User: The target is a C-type lectin domain-containing protein from Characiphysae.

Target sequence: MLPLFFPDKLILINQQLTWWESLTYCRNHHHDLVSVCTEEMQLWVKEVTQNASTEHVWLGLRHDCAQRIWFWVVGSIICYQGWAPGNGTWNEDCSHEKRSGAVQSGGEQKWIELPESQKPRAFICSTYDG

Starting binder: SEKEELRKEYERLREEYKEIASKKKLPKLKNYGFEDEEEMDKISAEDMKVAVAYLRKLIDKAKQ

In silico complex, binder last:
């Protein structure tokens, strides 16, 4: 058995959906949108995004303006820092559109913040209870 | 209608989770991606079923 083998734990879905639609899809067909709490998980995310059909790929990462936090939809706060420079801020005015997190499918493959309603994208589901 | 029944069940489950979460100091529903009720008015009955099912799982887990 190979240690630290995660191919069964993350599934890239190249069907392009909005963030909310992606969340619903993962919760209906798998477990949840992916959460990234360790460097190891980030490495697996980078691996599965090699096949992504969109420049940015949705994660289970969401901003709550009232609480002024970014959180994973499995209920945890940020547990690993994967943000691209200038992303993941908390000083934003609550008049802005709701924001979600996505990973760059190429380049440095870091996380960026995007308006939820912008455009449909590929996304990553987890298959495990996180 | 089915959507109306699902919406009533969703609201009941939200209140049940909030009570348990307050007593056990568990994460708020917003931390699981559940938006305000106005956004829930806009989703389909099929998506509401998924939301209800997930919320039931959260409640079951919270009771353990």
């Amino acid at each position: 058995m190979l240690p630290l083998f995660f191919p069964d734990k993350l599934i890239l879905i190249n069907q392009q959906l909005t963030w909310w639609e992606s969340l619903t899809y993962c919760r209906n067909h798998h477990h949840d949108l992916v959460s990234v709490c360790t460097e190891e998980m980030q490495l697996w995310v980078k691996e599965v995004t090699q096949n992504a059909s969109t420049e940015h790929v949705w994660l289970g990462l969401r901003h709550d303006c009232a609480q002024r936090i970014w959180f994973w939809v499995v209920g945890s706060i940020i547990c690993y820092q994967g943000w691209a420079p200038g992303n993941g801020t908390w000083n934003e005015d609550c008049s802005h559109e709701k924001r979600s997190g996505a990973v760059q499918s190429g380049g440095e493959q870091k996380w960026i913040e995007l308006p939820e309603s912008q455009k449909p994208r590929a996304f990553i589901c987890s298959t495990y209870d996180g | 209608s089915e959507k109306e029944e699902l919406r009533k069940e969703y609201e009941r489950l939200r209140e049940e989770y909030k009570e348990i979460a307050s007593k056990k100091k568990l994460p708020k529903l917003k931390n699981y991606g559940f938006e305000d009720e106005e956004e829930m008015d806009k989703i389909s009955a099929e998506d509401m079923k998924v939301a209800v099912a997930y919320l039931r799982k959260l409640i079951d887990k919270a009771k353990q």

Model: Every structure and binding effect discussed here is computed rather than measured.

User: How does Arg14→Glu/Asp47→Glu in the binder alter the interaction? Arg14, in helix 1, has no steady target contact; Asp47, in helix 3, rests against target Thr24.

Model: The predicted interaction is greatly enhanced, and both changes carry forward. Glu14 makes no steady contact, and Glu47 still meets Thr24. Longer reach or altered overall charge might help, but the contacts don't explain the gain.

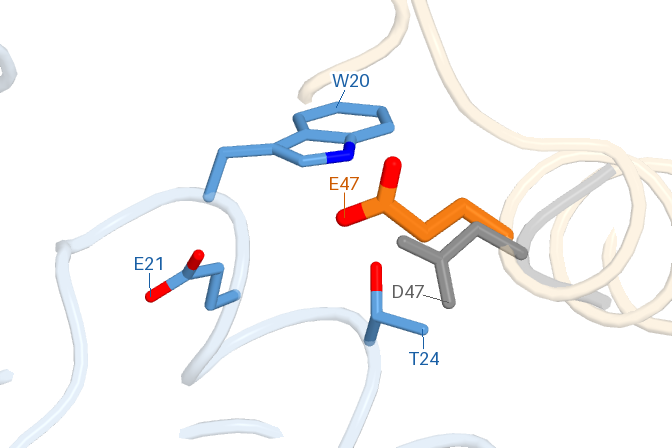
Asp47→Glu, with the old side chain gray, the new one orange, and target Trp20, Glu21 and Thr24 blue. These views use one predicted model apiece and draw its polar contacts as dashes; the text counts only contacts that most of the models share.

User: Does Lys30→Ala/Gly33→Ser make this a weaker binder? In the binder's loop, Lys30 grazes target Asp64 and Phe71, while Gly33 grazes Trp19, Trp20, Leu23, Phe71 and Val73.

Model: Yes, much weaker in the prediction, with no reliable placement. That hydrophobic patch may leave no room for serine, though either change could be responsible.

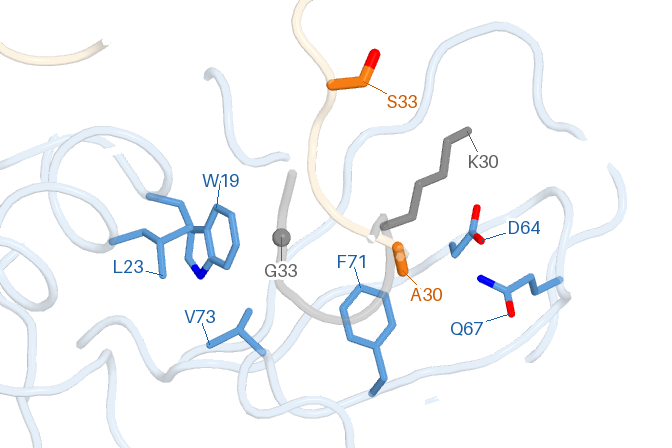
Lys30→Ala/Gly33→Ser overlaid on the earlier pose, with target Trp19, Leu23, Asp64, Gln67, Phe71 and Val73.

User: Is Lys30→Glu/Tyr54→Asn an improvement over the best design so far? Lys30 lies near target Asp64; Tyr54, in helix 3, leans on target Arg27 and hydrogen-bonds to target Asp32.

Model: No, it's a large predicted step backward, and the pose is uncertain. Glutamate may repel Asp64, and asparagine lacks a ring to cover Arg27.

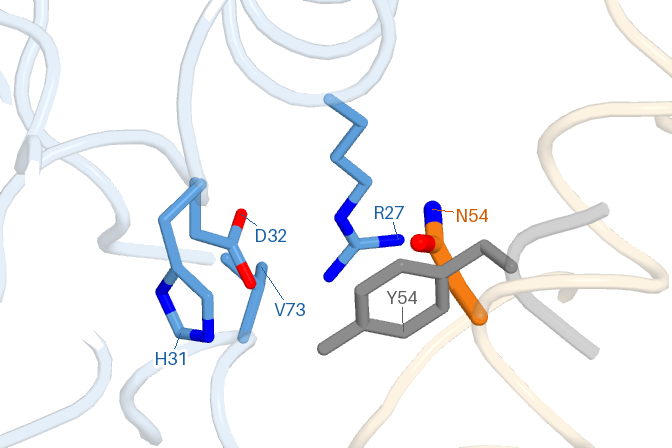
Tyr54→Asn with target Arg27, His31, Asp32 and Val73.

User: What does Val50→Gln/Lys61→Asn do to the interaction? In helix 3, Val50 nestles against target Thr24, Arg27 and Asn28, and Lys61 forms a salt bridge with target Asp129.

Model: The modelled interaction is sharply diminished, leaving no dependable pose. Glutamine may be too long and polar for valine's niche, and asparagine cannot form the salt bridge.

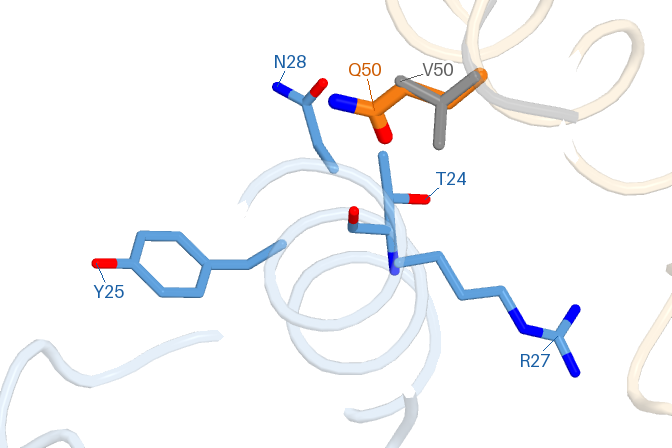
Val50→Gln overlaid on the earlier pose, with target Thr24, Tyr25, Arg27 and Asn28.

User: Does Lys28→Asn/Gly33→Trp weaken binding? Loop residue Lys28 brushes target Gln67, and Gly33 skims the patch around target Trp20.

Model: Yes, predicted binding is far weaker, and the binder cannot be placed with confidence. Tryptophan plausibly crowds the patch despite being hydrophobic, though its effect isn't isolated.

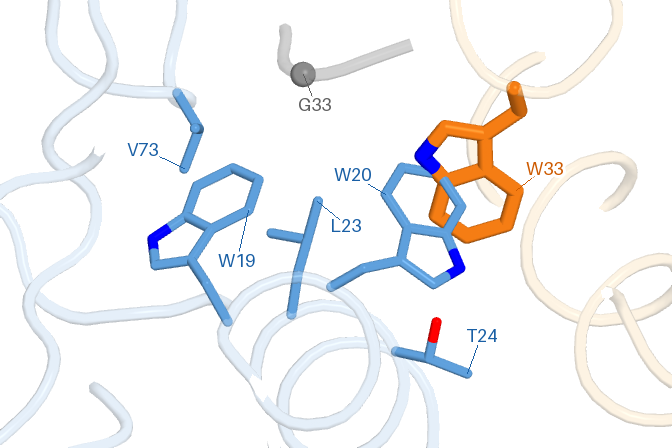
Gly33→Trp overlaid on the earlier pose, with target Trp19, Trp20, Leu23, Thr24 and Val73.

User: Does Glu35→Arg/Tyr54→Phe improve on the best design so far? Loop residue Glu35 touches target Trp20 and forms salt bridges with Arg62 and Lys98; Tyr54 contacts target Arg27 and Asp32.

Model: Yes, it's a predicted improvement, and both changes carry forward. Arg35 keeps Trp20 without the salt bridges, and Phe54 keeps Arg27 without the hydrogen bond. Binder Gly33 gains a backbone hydrogen bond to Arg27, and binder Asp36 pairs with Lys98. Meanwhile, binder Glu39 approaches the like-charged target Glu116, and binder Ile43 and Glu47 ease off Trp20 and Thr24, respectively. The loop may sit better, but neither change can be credited alone.

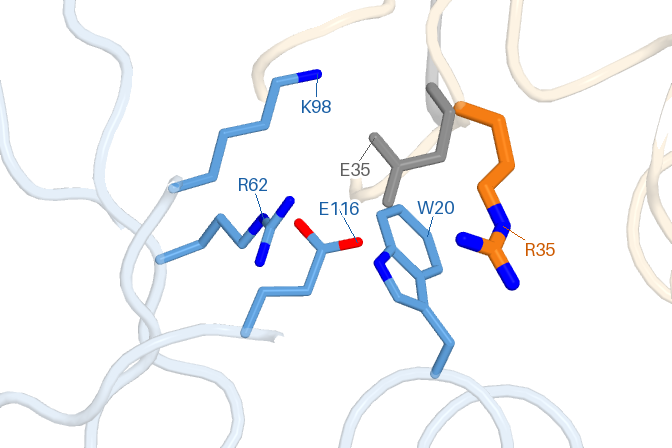
Glu35→Arg with target Trp20, Arg62, Lys98 and Glu116.

User: How does Lys30→Ala/Arg35→Lys alter the interaction? Lys30 now forms a salt bridge with target Asp64, and Arg35 lies against target Trp20.

Model: The computed interaction is greatly diminished, and the binder sits differently. Ala30 only grazes Trp20, and Lys35 has no steady contact. The loop may have lost two anchors.

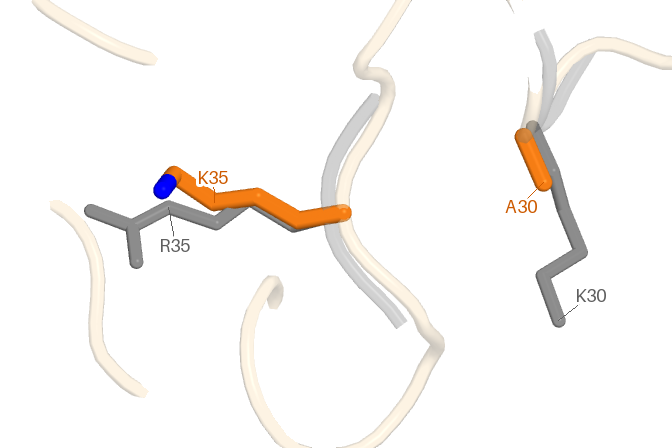
Lys30→Ala/Arg35→Lys, with the earlier binder overlaid on the variant's pose and no target residue drawn.

User: Does Pro27→Gln/Phe54→Trp make a weaker binder? Loop residue Pro27 brushes target Gly75, and Phe54 covers target Arg27.

Model: Yes, it's predicted to be much weaker. Gln27 hydrogen-bonds to Gly75's backbone, and Trp54 retains Arg27. Binder Asn31 and Gly33 trade their backbone bonds with Gly75 and Arg27 for bonds to target Arg62; Asn31 also meets target Phe71, while binder Arg35 leaves Trp20. This loop rearrangement may cost more than the new contacts supply.

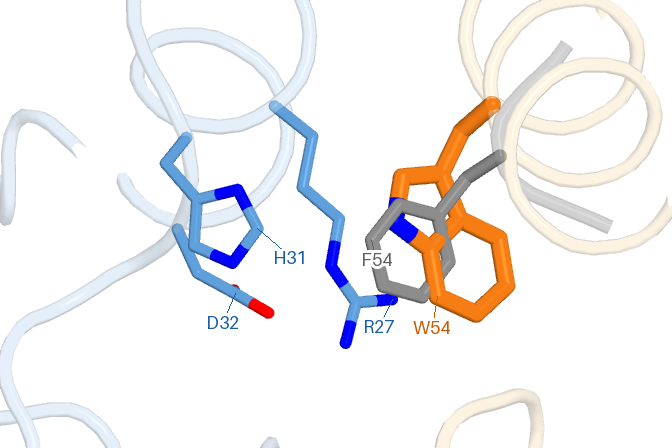
Phe54→Trp with target Arg27, His31 and Asp32.

User: Is Gly33→Ser/Glu47→Ile an improvement? Gly33's backbone bonds to target Arg27, and Glu47 lightly touches target Trp20 and Thr24.

Model: No, it's a large step backward in the prediction, without a trustworthy pose. Position 33 may need glycine's smallness or backbone freedom, although isoleucine could contribute.

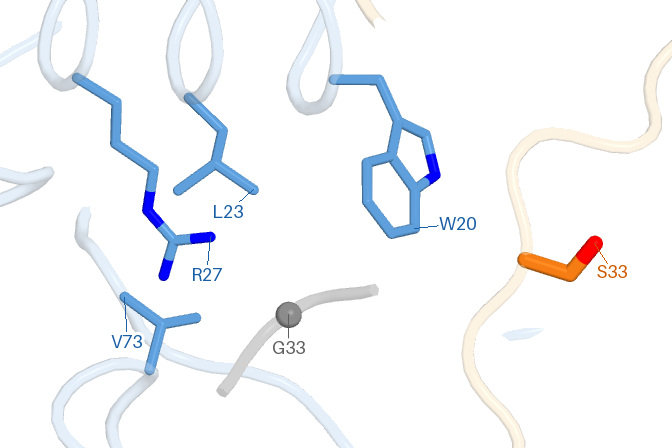
Gly33→Ser overlaid on the earlier pose, with target Trp20, Leu23, Arg27 and Val73.

User: How does Tyr32→Ile/Glu39→Gln affect the interaction? Loop residue Tyr32 rests on target Val74 and Gly75 and bonds through its backbone to Arg27. Glu39, in helix 2, pairs with target Lys98 near Glu116.

Model: The predicted interaction is greatly diminished, with no clear placement. Isoleucine may not replace the ring's broad surface, and glutamine gives up the salt bridge.

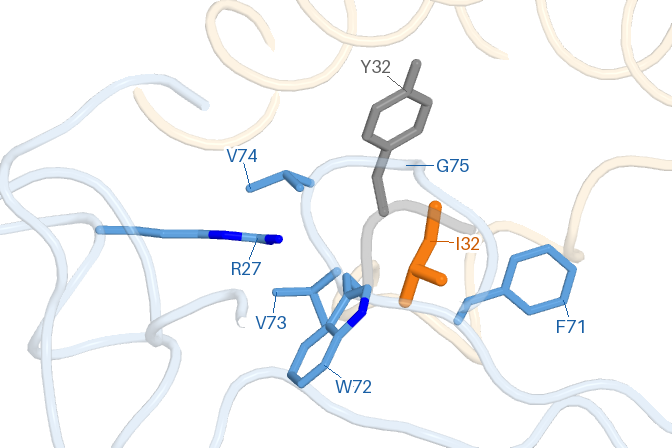
Tyr32→Ile with target Arg27, Phe71, Trp72, Val73, Val74 and Gly75.

User: Does Asn31→Ser/Phe34→Val weaken binding? In the loop, Asn31 hydrogen-bonds to target Gln67 and, backbone to backbone, Gly75; Phe34 grazes target Trp20.

Model: No, predicted binding is about unchanged, and the changes aren't kept. Ser31 only brushes target Gln67, Phe71, Trp72, Val73 and Gly75, Val34 grazes Trp20, and binder Glu47 settles back against Thr24. Asn31's hydrogen bonds appear dispensable here, or their loss is offset.

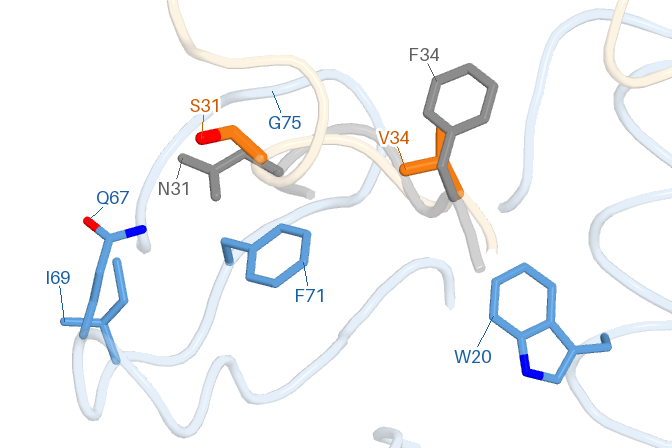
Asn31→Ser/Phe34→Val with target Trp20, Gln67, Ile69, Phe71 and Gly75.

User: Is Tyr32→Arg/Phe34→Tyr better than the best design so far? Tyr32 contacts target Arg27, Val74 and Gly75, while Phe34 skims target Trp20.

Model: No, it's a major predicted setback, and no convincing pose emerges. Arginine may be repelled by Arg27, though the added hydroxyl at position 34 could also matter.

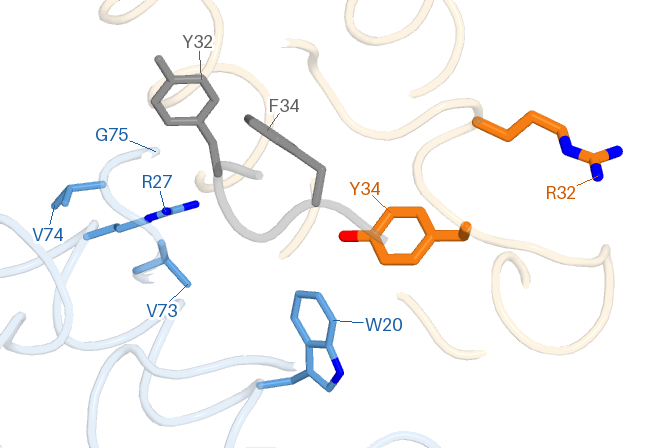
Tyr32→Arg/Phe34→Tyr overlaid on the earlier pose, with target Trp20, Arg27, Val73, Val74 and Gly75.

User: What does Tyr32→Asn/Phe54→Tyr do to the interaction? Both old residues contact target Arg27, and Tyr32 also covers target Val74 and Gly75.

Model: The modelled interaction is much diminished. Asn32 keeps the backbone bond to Arg27 but loses the packing, while Tyr54 holds Arg27 and regains target Asp32. Binder Asn31 meets target Phe71, but it and Gly33 lose their backbone bonds to Gly75 and Arg27. Since earlier designs accommodate Tyr54, losing Tyr32's ring seems the likelier main cause.

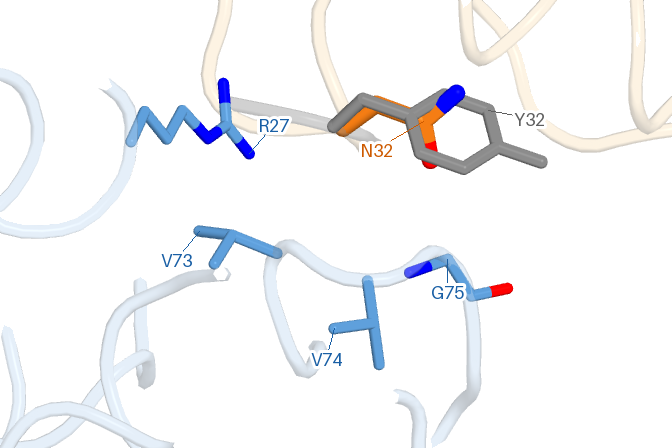
Tyr32→Asn with target Arg27, Val73, Val74 and Gly75.

User: Does Lys30→Thr/Glu39→Arg make a weaker binder? The old residues form salt bridges with target Asp64 and Lys98, respectively.

Model: Yes, expected binding is far weaker, and the placement is unresolved. Neither replacement can keep its bridge, and repulsion from Lys98 may outweigh any attraction between arginine and target Glu116.

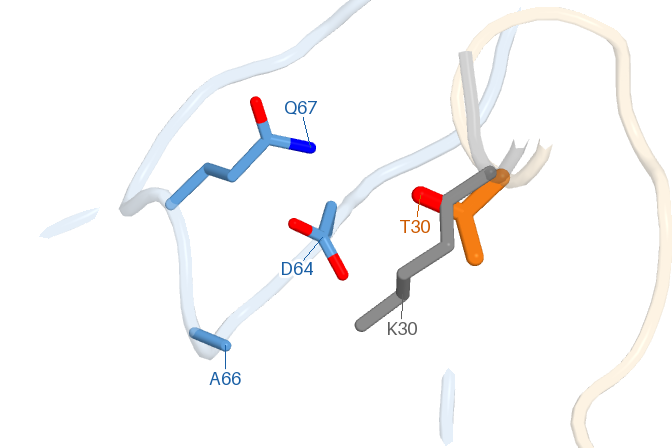
Lys30→Thr overlaid on the earlier pose, with target Asp64, Ala66 and Gln67.

User: Is Lys28→Thr/Val50→Gln an improvement? Lys28 now has no steady target contact, and Val50 sits against target Thr24, Arg27 and Asn28.

Model: No, it's a large computed step backward, with no reliable pose. Both variants containing Gln50 fare poorly, suggesting that this spot prefers a compact, nonpolar side chain.

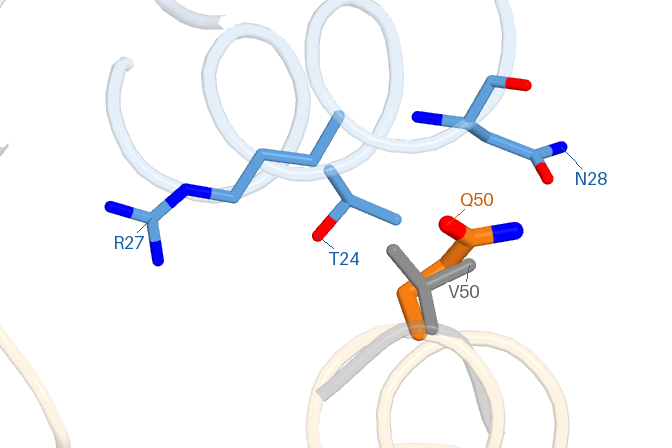
Val50→Gln overlaid on the earlier pose, with target Thr24, Arg27 and Asn28.

User: How does Glu39→Phe/Lys61→Tyr alter the interaction? Glu39 pairs with target Lys98, and Lys61 with target Asp129.

Model: The predicted interaction is sharply diminished, and the binder's position is uncertain. Uncharged rings probably cannot stand in for these salt bridges.

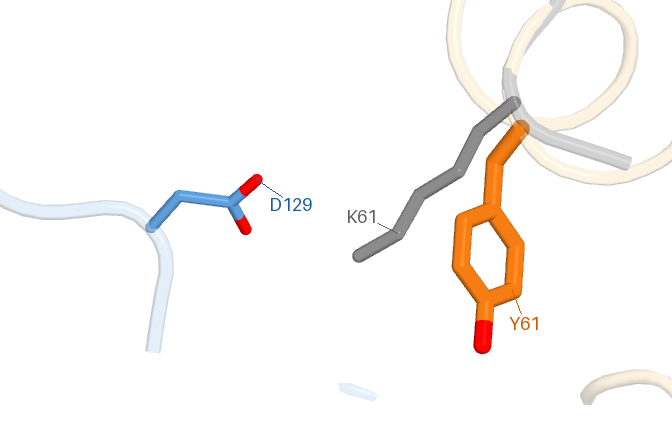
Lys61→Tyr overlaid on the earlier pose, with target Asp129.

User: Which design is best overall?

Model: The one carrying Arg14→Glu/Glu35→Arg/Asp47→Glu/Tyr54→Phe. It is predicted to bind far better than the start, with a confidently modelled interface.

Final binder: SEKEELRKEYERLEEEYKEIASKKKLPKLKNYGFRDEEEMDKISAEEMKVAVAFLRKLIDKAKQ

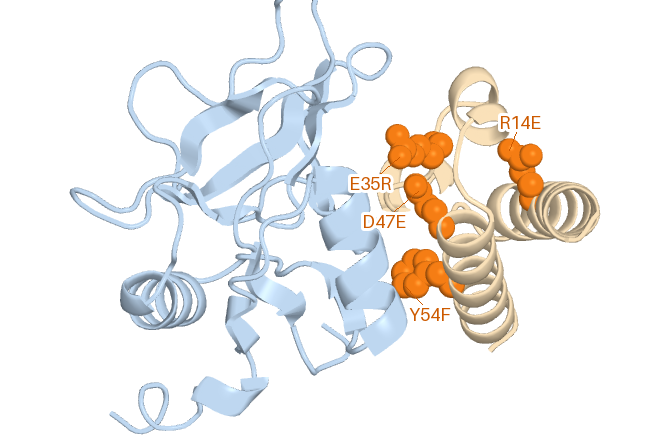
The whole final complex, with the target pale blue, the binder pale orange and side chains that differ from the start as orange spheres.

User: What does this target want from a binder?

Model: Because the changes come in pairs, individual preferences are inferences. The predictions favor surrounding target Arg27 with the binder's loop and helix 3: an aromatic Tyr32 over target Val74 and Gly75, a tiny Gly33, a compact nonpolar Val50, and a phenylalanine-sized ring at 54. Binder Arg35 adds packing against target Trp20.

They also favor complementary charges, pairing binder Lys30 with target Asp64, binder Asp36 and Glu39 with target Lys98, and binder Lys61 with target Asp129. Binder Glu14 and Glu47 are favored together for unclear reasons, while positions 31 and 34 tolerate at least serine and valine together.

The predictions argue against adding a side chain at binder position 33, removing the ring at 32, placing glutamine at 50, using asparagine or tryptophan at 54, or giving up the charges at 30, 39 and 61.